# Fitting a minibinder to the sheet of a DUF1857 protein

A tyrosine near the beginning of the target's chain offers a binder both an aromatic ring to lean on and a hydroxyl group to hydrogen-bond with. It belongs to a DUF1857 family protein from Pseudomonadota, at a site made largely of strands, with nonpolar residues flanked by charged ones. An 87-residue minibinder meets this surface with its second and third helices. Binding has not been measured, and every structure and outcome here is a computed prediction.

Target sequence: MIYVAKEVSANEGVPAGQPKLRRSDIWKGLVMKAENALPFVPGMAKCNVVSRTPNGLVRDIVFRGEDARERITFHPENKVVFVRESGNVDGFIVNEVLGSDDDLRLRFSFALQLVDAPSDSTQEREFREIMERDYVKAVEATLGAIRKMVADPQYAKQRETVP

Starting binder sequence: MSSDLKEFLELAKELAPKFPKRHERVADQMIKDIKEADENGDEERKKKTIMLLFMYIEVDREEQKEKAGLDEKDLEKLERLAKKLLQ

Structure prediction before any mutation:
Amino acid sequence: MIYVAKEVSANEGVPAGQPKLRRSDIWKGLVMKAENALPFVPGMAKCNVVSRTPNGLVRDIVFRGEDARERITFHPENKVVFVRESGNVDGFIVNEVLGSDDDLRLRFSFALQLVDAPSDSTQEREFREIMERDYVKAVEATLGAIRKMVADPQYAKQRETVP
Amino acid sequence: MSSDLKEFLELAKELAPKFPKRHERVADQMIKDIKEADENGDEERKKKTIMLLFMYIEVDREEQKEKAGLDEKDLEKLERLAKKLLQ
């Protein structure tokens, strides 16, 4: 089984004059990614929401040529959890918003295993390398999209009127 | 193995069979990996995997509570043990 957890600062190293991200800004971006992963995940070929609940959704994806179903649970302004319900990979992914307004952090973590390969196999080691590389890209793409959203003047006006 | 870790893993093992079989297999592998990390003195891996196992069971709490008959008291106990182990 492969385990990754990495957190990044939401606002550290942001150039002067650029808006700081709020917890609600990060949360909106995480919900957008959960509902439609195509702009965020380069290997994602399909992402279709097939059902909704008050606290989540179920989506069918095609990722790196493989079909999978994911059950997603929303914990508002806290975390999004993605549980694999079908396909060649078992386990789950968590996207978390951590810290206070002065020290906001985004943590992406996962616990995953291949359905048809043993733990510590060559196949699992190759899978770990791919997932660790693509994970960094997904974190960067997610933050980039959130910063672009917050920089939009229309969004900035709406943010002034939302709690 | 500490008594808190033993109790956490025993409770997680008791709760895992209430999951759909696909999720039980994931939980069982995570329990095994925590035991190995503890035996090897790998504290970072142990704490990371404890956190992830608790999150996995907590997610199934929201989806499986009505289907699997999970007892809220057991989940609250698991949470207290996880928080203590992660300090």

Each step makes one or more mutations in the binder and is compared with the baseline, the best design up to that point. Mutations are carried forward only when they improve on it.

## 1. What happens with p.Gln29Thr, p.Asp33Met and p.Glu58Asp?

Predicted binding is weaker, so the starting design remains the baseline. In the binder's second helix, Thr29 adds a hydrogen bond to target Gln113, but Met33 gives up the aspartate's hydrogen bond to target Tyr3 and rests against target Met1. In the third helix, the shorter Asp58 loses the glutamate's salt bridge to target Lys79. Either lost polar link could matter, but their effects cannot be separated here.

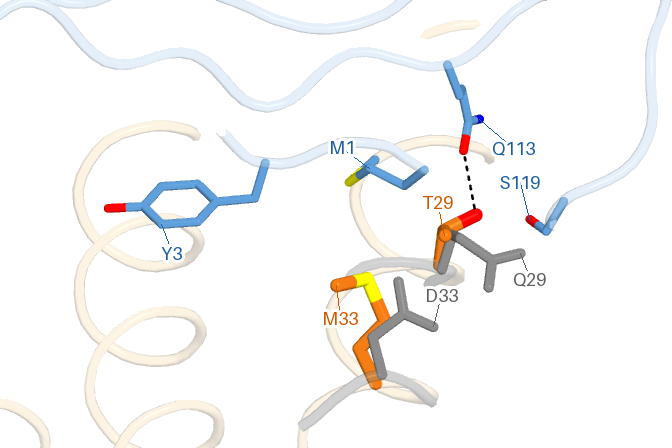
Binder mutations p.Gln29Thr and p.Asp33Met near target Met1, Tyr3 and Gln113, with old side chains in gray, new ones in orange and target residues in blue. Each close-up shows one of several predicted models, with close polar atoms joined by dashes; the description keeps to bonds found in a majority of the models.

## 2. How does p.Thr49Ile fare?

It gives stronger predicted binding, and Ile49 becomes part of the baseline. This third-helix position lies against target Tyr3 both before and after. Isoleucine keeps threonine's branching next to the backbone but replaces the hydroxyl with hydrocarbon, so it probably offers the ring a compact, better-fitting nonpolar surface.

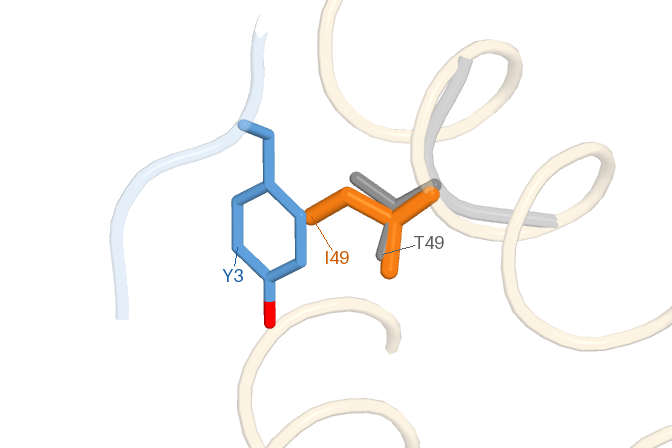
The p.Thr49Ile mutation beside target Tyr3.

## 3. What does p.Arg22Tyr do?

Predicted binding is about the same, and the baseline keeps Arg22. From the second helix, that arginine forms a salt bridge with target Asp90 and hydrogen-bonds to the target backbone at Gly87 and Val89. The tyrosine finds no lasting partner, and binder His23 also loses its hydrogen bond to target Glu85. The contacts do not explain why these losses cost so little.

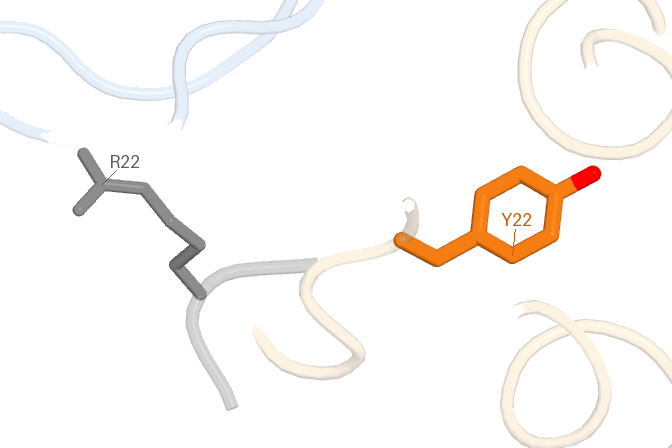
The p.Arg22Tyr mutation, with the old binder overlaid on the new pose.

## 4. What comes of p.Val26Ala, p.Met51Glu and p.Glu58His?

Together they weaken predicted binding and are dropped. Binder Val26 sits against target Met1, Asp90 and Gly91, whereas the smaller alanine only grazes that area. Binder Glu51 gains a salt bridge to target Arg107 but comes near the like charge of target Glu96, and binder His58 does not replace the salt bridge to target Lys79. Looser packing, repulsion and the missing charge pair may all contribute.

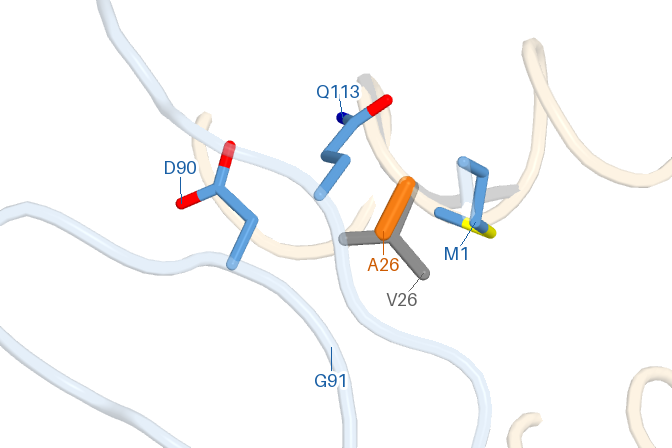
The p.Val26Ala mutation among target Met1, Asp90, Gly91 and Gln113.

## 5. What is the effect of p.Tyr56Ile?

The binding prediction hardly moves, so Tyr56 stays. Both side chains reach from the third helix to target Phe92, and in the variant binder Val26 touches that ring too. This suggests that nonpolar contact at position 56 does not require an aromatic side chain.

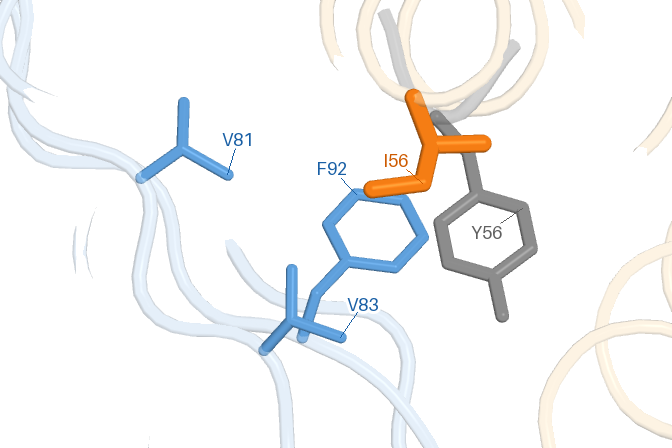
The p.Tyr56Ile mutation with target Val81, Val83 and Phe92.

## 6. How do p.Leu15Ile, p.Asp28Asn and p.Glu62Phe fare?

They leave predicted binding essentially unchanged and are not kept. Binder positions 15 and 28, in the first and second helices, make no persistent contact with the target in either form. Binder Phe62 does reach target Asn55 and Thr73, where the glutamate has no stable partner, but the added contact brings no net benefit in this combination.

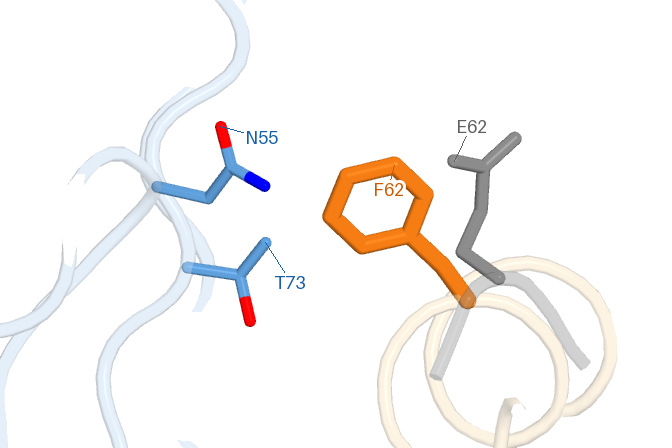
The p.Glu62Phe mutation next to target Asn55 and Thr73.

## 7. What follows from p.Gln29Arg, p.Ile49Leu and p.Tyr56Leu?

This variant is predicted to bind more weakly, and the baseline stands. Binder Arg29 adds a hydrogen bond to target Ser119, while the leucines at 49 and 56 still meet target Tyr3 and Phe92, respectively. However, binder Val26 parts from target Met1 and Gly91. The new shapes may seat the helices less well, although no single mutation can be blamed.

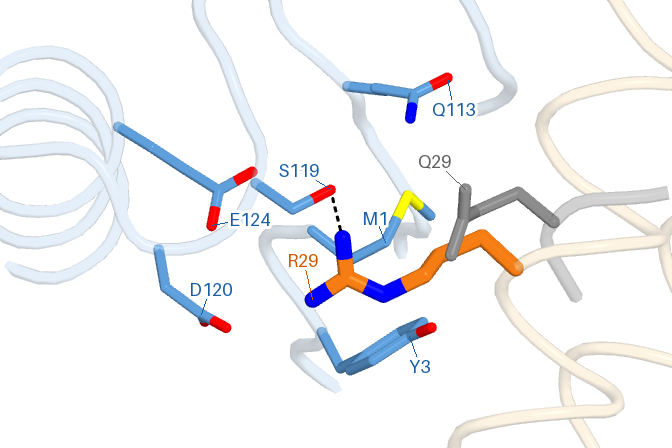
The p.Gln29Arg mutation near target Met1, Gln113 and Ser119.

## 8. What happens with p.Arg25Tyr, p.Asp33Trp and p.Lys48Phe?

Predicted binding is much weaker, and none of them is retained. Binder Tyr25 trades a salt bridge with target Asp90 for contact with target Gln113. Binder Trp33 lies against target Met1, without the aspartate's hydrogen bond to target Tyr3. Binder Phe48 still touches that tyrosine but exchanges target Val4 and Ala5 for Ser109. The whole binder shifts on the target, perhaps to make room for the bulky rings.

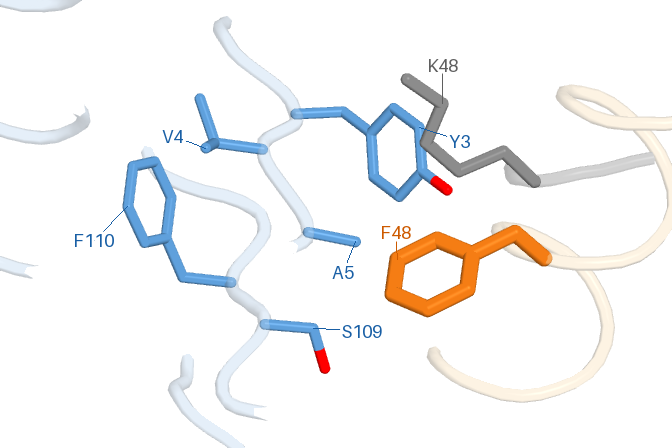
The p.Lys48Phe mutation with target Tyr3, Val4, Ala5 and Ser109.

## 9. What does p.Leu52Val do?

It weakens predicted binding sharply, so Leu52 stays. From the third helix, the leucine spans target Tyr3, Phe92 and Phe110, while valine reaches only Phe92. Binder Met30 also loses touch with target Ala111. Valine is nonpolar too, so the likely problem is reach: one carbon shorter, it leaves this aromatic patch poorly filled.

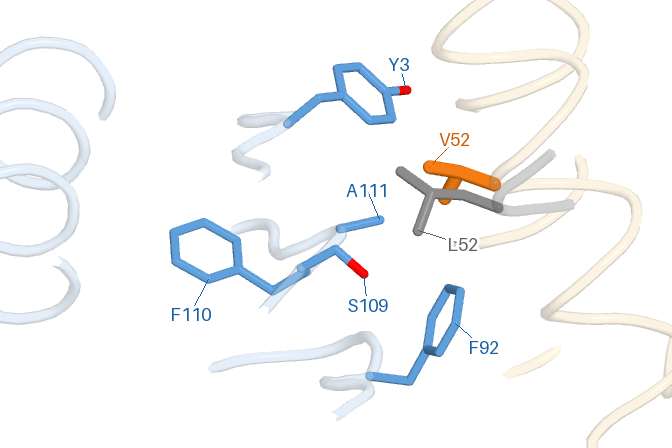
The p.Leu52Val mutation among target Tyr3, Phe92 and Phe110.

## 10. How does p.Met30Leu fare?

Binding is predicted to be weaker, and the baseline keeps Met30. This second-helix methionine touches target Met1, Tyr3, Phe92 and Ala111, and leucine falls short of Phe92 and Ala111. Binder Leu52 also separates from target Phe110. A long, flexible, unbranched side chain seems to fit into this space better than a branched one of similar volume.

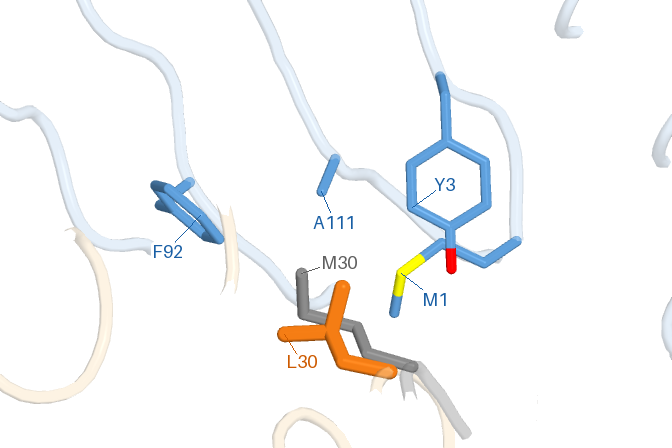
The p.Met30Leu mutation with target Met1, Tyr3, Phe92 and Ala111.

## 11. What is the effect of p.Asp33Met on its own?

The result is far weaker predicted binding, so Asp33 is retained. Methionine touches target Met1 and Tyr3 but loses the hydrogen bond to the tyrosine, and binder Met30 comes away from target Tyr3 and Ala111. A new hydrogen bond from binder Arg45 to that tyrosine does not compensate. Aspartate probably helps align the surrounding packing by holding the tyrosine's hydroxyl, which also fits steps 1 and 8.

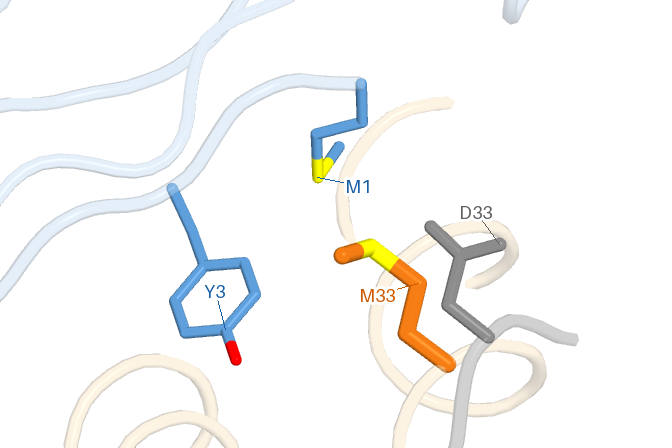
The p.Asp33Met mutation beside target Met1 and Tyr3.

## 12. What comes of p.Ile49Phe?

Predicted binding becomes much weaker, and Ile49 stays. Phenylalanine still meets target Tyr3, but binder Arg45 and Lys48 no longer do, and binder Leu52 loses target Phe110. The large ring appears to crowd its neighbors off the surface. Read alongside steps 2 and 7, this suggests that size and shape matter at position 49 as well as nonpolar character.

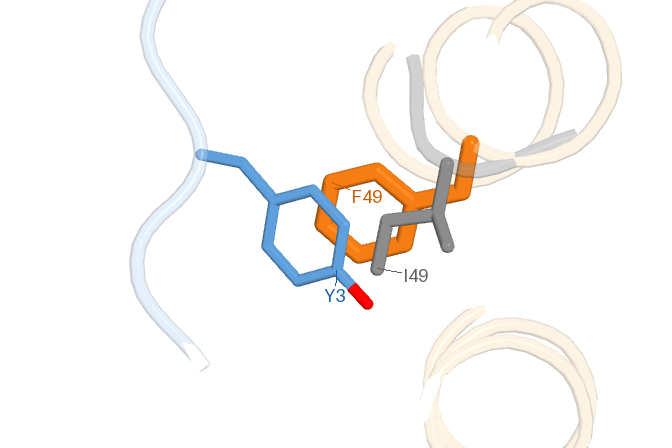
The p.Ile49Phe mutation next to target Tyr3.

## 13. What does p.Leu52Glu do?

The variant has weaker predicted binding and is set aside. Glutamate keeps contact with target Phe92 but not Tyr3 or Phe110, and its charge is probably ill suited to such nonpolar surroundings. The penalty is smaller than with valine, possibly because glutamate is longer or because binder Lys48 gains a hydrogen bond to the backbone of target Tyr3.

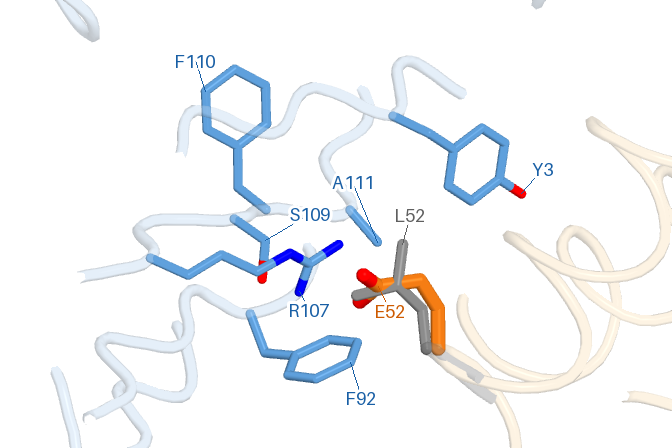
The p.Leu52Glu mutation near target Tyr3, Phe92, Arg107 and Phe110.

## 14. What follows from p.Arg22Met, p.Leu52Lys and p.Met55Arg?

They make predicted binding far weaker, leaving the baseline as it is. Binder Met22 stays against target Glu85 and Asp90 but lacks the arginine's polar links. Binder Lys52 loses target Phe92 and Phe110, while binder Arg55 swaps contact with target Val94 for a salt bridge to target Glu96. Both new positive charges sit near target Arg107 and may be repelled by it. Steps 9 and 13 make the loss of binder Leu52 a likely contributor.

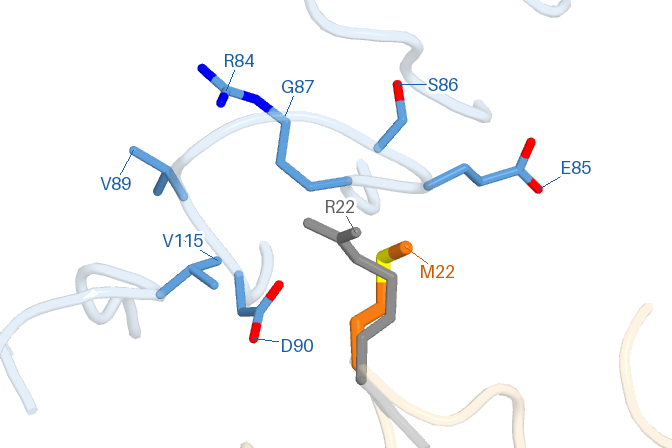
The p.Arg22Met mutation with target Glu85, Ser86, Gly87 and Asp90.

## 15. How does p.Glu63Gln fare?

There is no appreciable change in predicted binding, and Glu63 remains. Either third-helix side chain lies against target Arg71, and glutamine adds a hydrogen bond to target Thr73. Binder Glu62 gains a hydrogen bond to target His75 as binder His23 loses its own to target Glu85. A negative charge at position 63 appears dispensable.

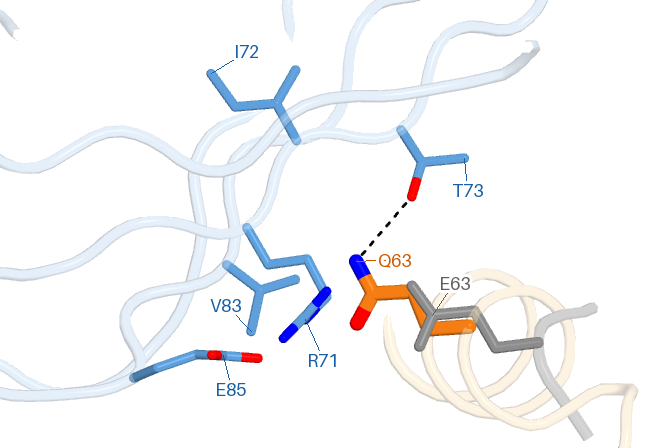
The p.Glu63Gln mutation beside target Arg71 and Thr73.

## 16. What happens with p.His23Asn, p.Arg45Ile and p.Lys48Val?

Predicted binding holds about level, so the mutations are not adopted. Binder Asn23 lacks the histidine's hydrogen bond to target Glu85, and binder Ile45 only brushes target Tyr3. Binder Val48 keeps contact with target Ala5 but lets go of Tyr3 and Val4. These lost contacts seem to contribute little, unless opposing effects cancel.

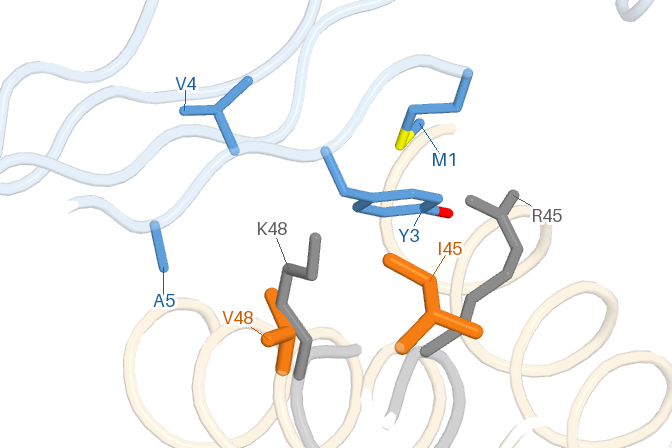
The p.Lys48Val and p.Arg45Ile mutations near target Tyr3, Val4 and Ala5.

## 17. What is the effect of p.Arg45Pro?

Binding is predicted to be much the same, and Arg45 stays. The arginine rests against target Tyr3, whereas proline makes no sustained contact, again suggesting that this interaction is optional. Proline often disrupts helices because its backbone nitrogen cannot donate a hydrogen bond, and the contacts do not show why it is tolerated here.

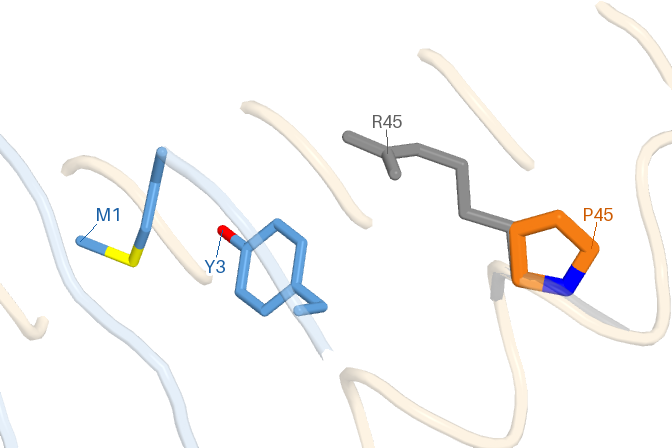
The p.Arg45Pro mutation with target Met1 and Tyr3.

## 18. What comes of p.Lys48Leu, p.Met51Arg and p.Met55His?

Predicted binding is stronger, and all three third-helix mutations join the baseline. Binder Leu48 keeps contact with target Tyr3, though not Val4 or Ala5. Binder Arg51, replacing a methionine that leans on target Arg107, forms a salt bridge to target Glu96 despite the like charge nearby. Binder His55 preserves contact with target Val94 and adds hydrogen bonds to target Lys79 and Glu96. Supplying polar partners to this charged patch with binder Leu52 intact may explain the gain, but no mutation can be credited alone.

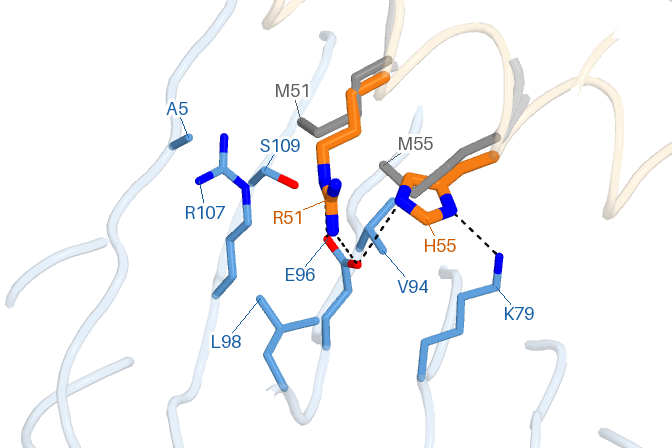
The p.Met55His and p.Met51Arg mutations among target Lys79, Val94, Glu96 and Arg107.

## Which design ranks highest?

The best is the design from step 18, which carries p.Lys48Leu, p.Thr49Ile, p.Met51Arg and p.Met55His. Its predicted binding is much stronger than that of the starting design, and its interface is modelled with confidence.

Final binder sequence: MSSDLKEFLELAKELAPKFPKRHERVADQMIKDIKEADENGDEERKKLIIRLLFHYIEVDREEQKEKAGLDEKDLEKLERLAKKLLQ

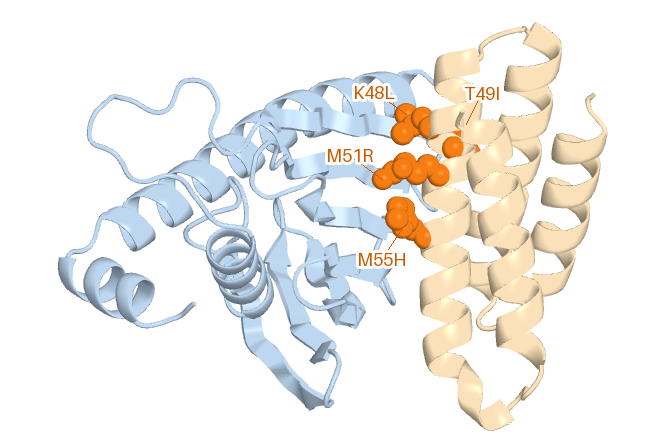
The final complex, with the target in pale blue, the binder in pale orange and side chains that differ from the start as orange spheres.

## What does this target want from a binder?

The predictions favor a close fit around target Tyr3 and Phe92. On the binder, that means a flexible methionine at 30, a hydrogen-bonding aspartate at 33, a compact isoleucine at 49 and a leucine that reaches the aromatic patch at 52. They also favor binder Leu48, Arg51 and His55 as a set, with the latter two engaging the charged patch around target Lys79 and Glu96. Binder Val26 and Glu58 look worth keeping, though that evidence comes only from combined mutations. Binder positions 22, 23, 45, 56, 62 and 63 appear more forgiving.

The predictions disfavor a shorter or charged side chain at binder position 52, a bulky ring at 49, leucine at 30 and large nonpolar residues at 33. New hydrogen bonds or salt bridges elsewhere are not expected to make up for disturbing that central fit.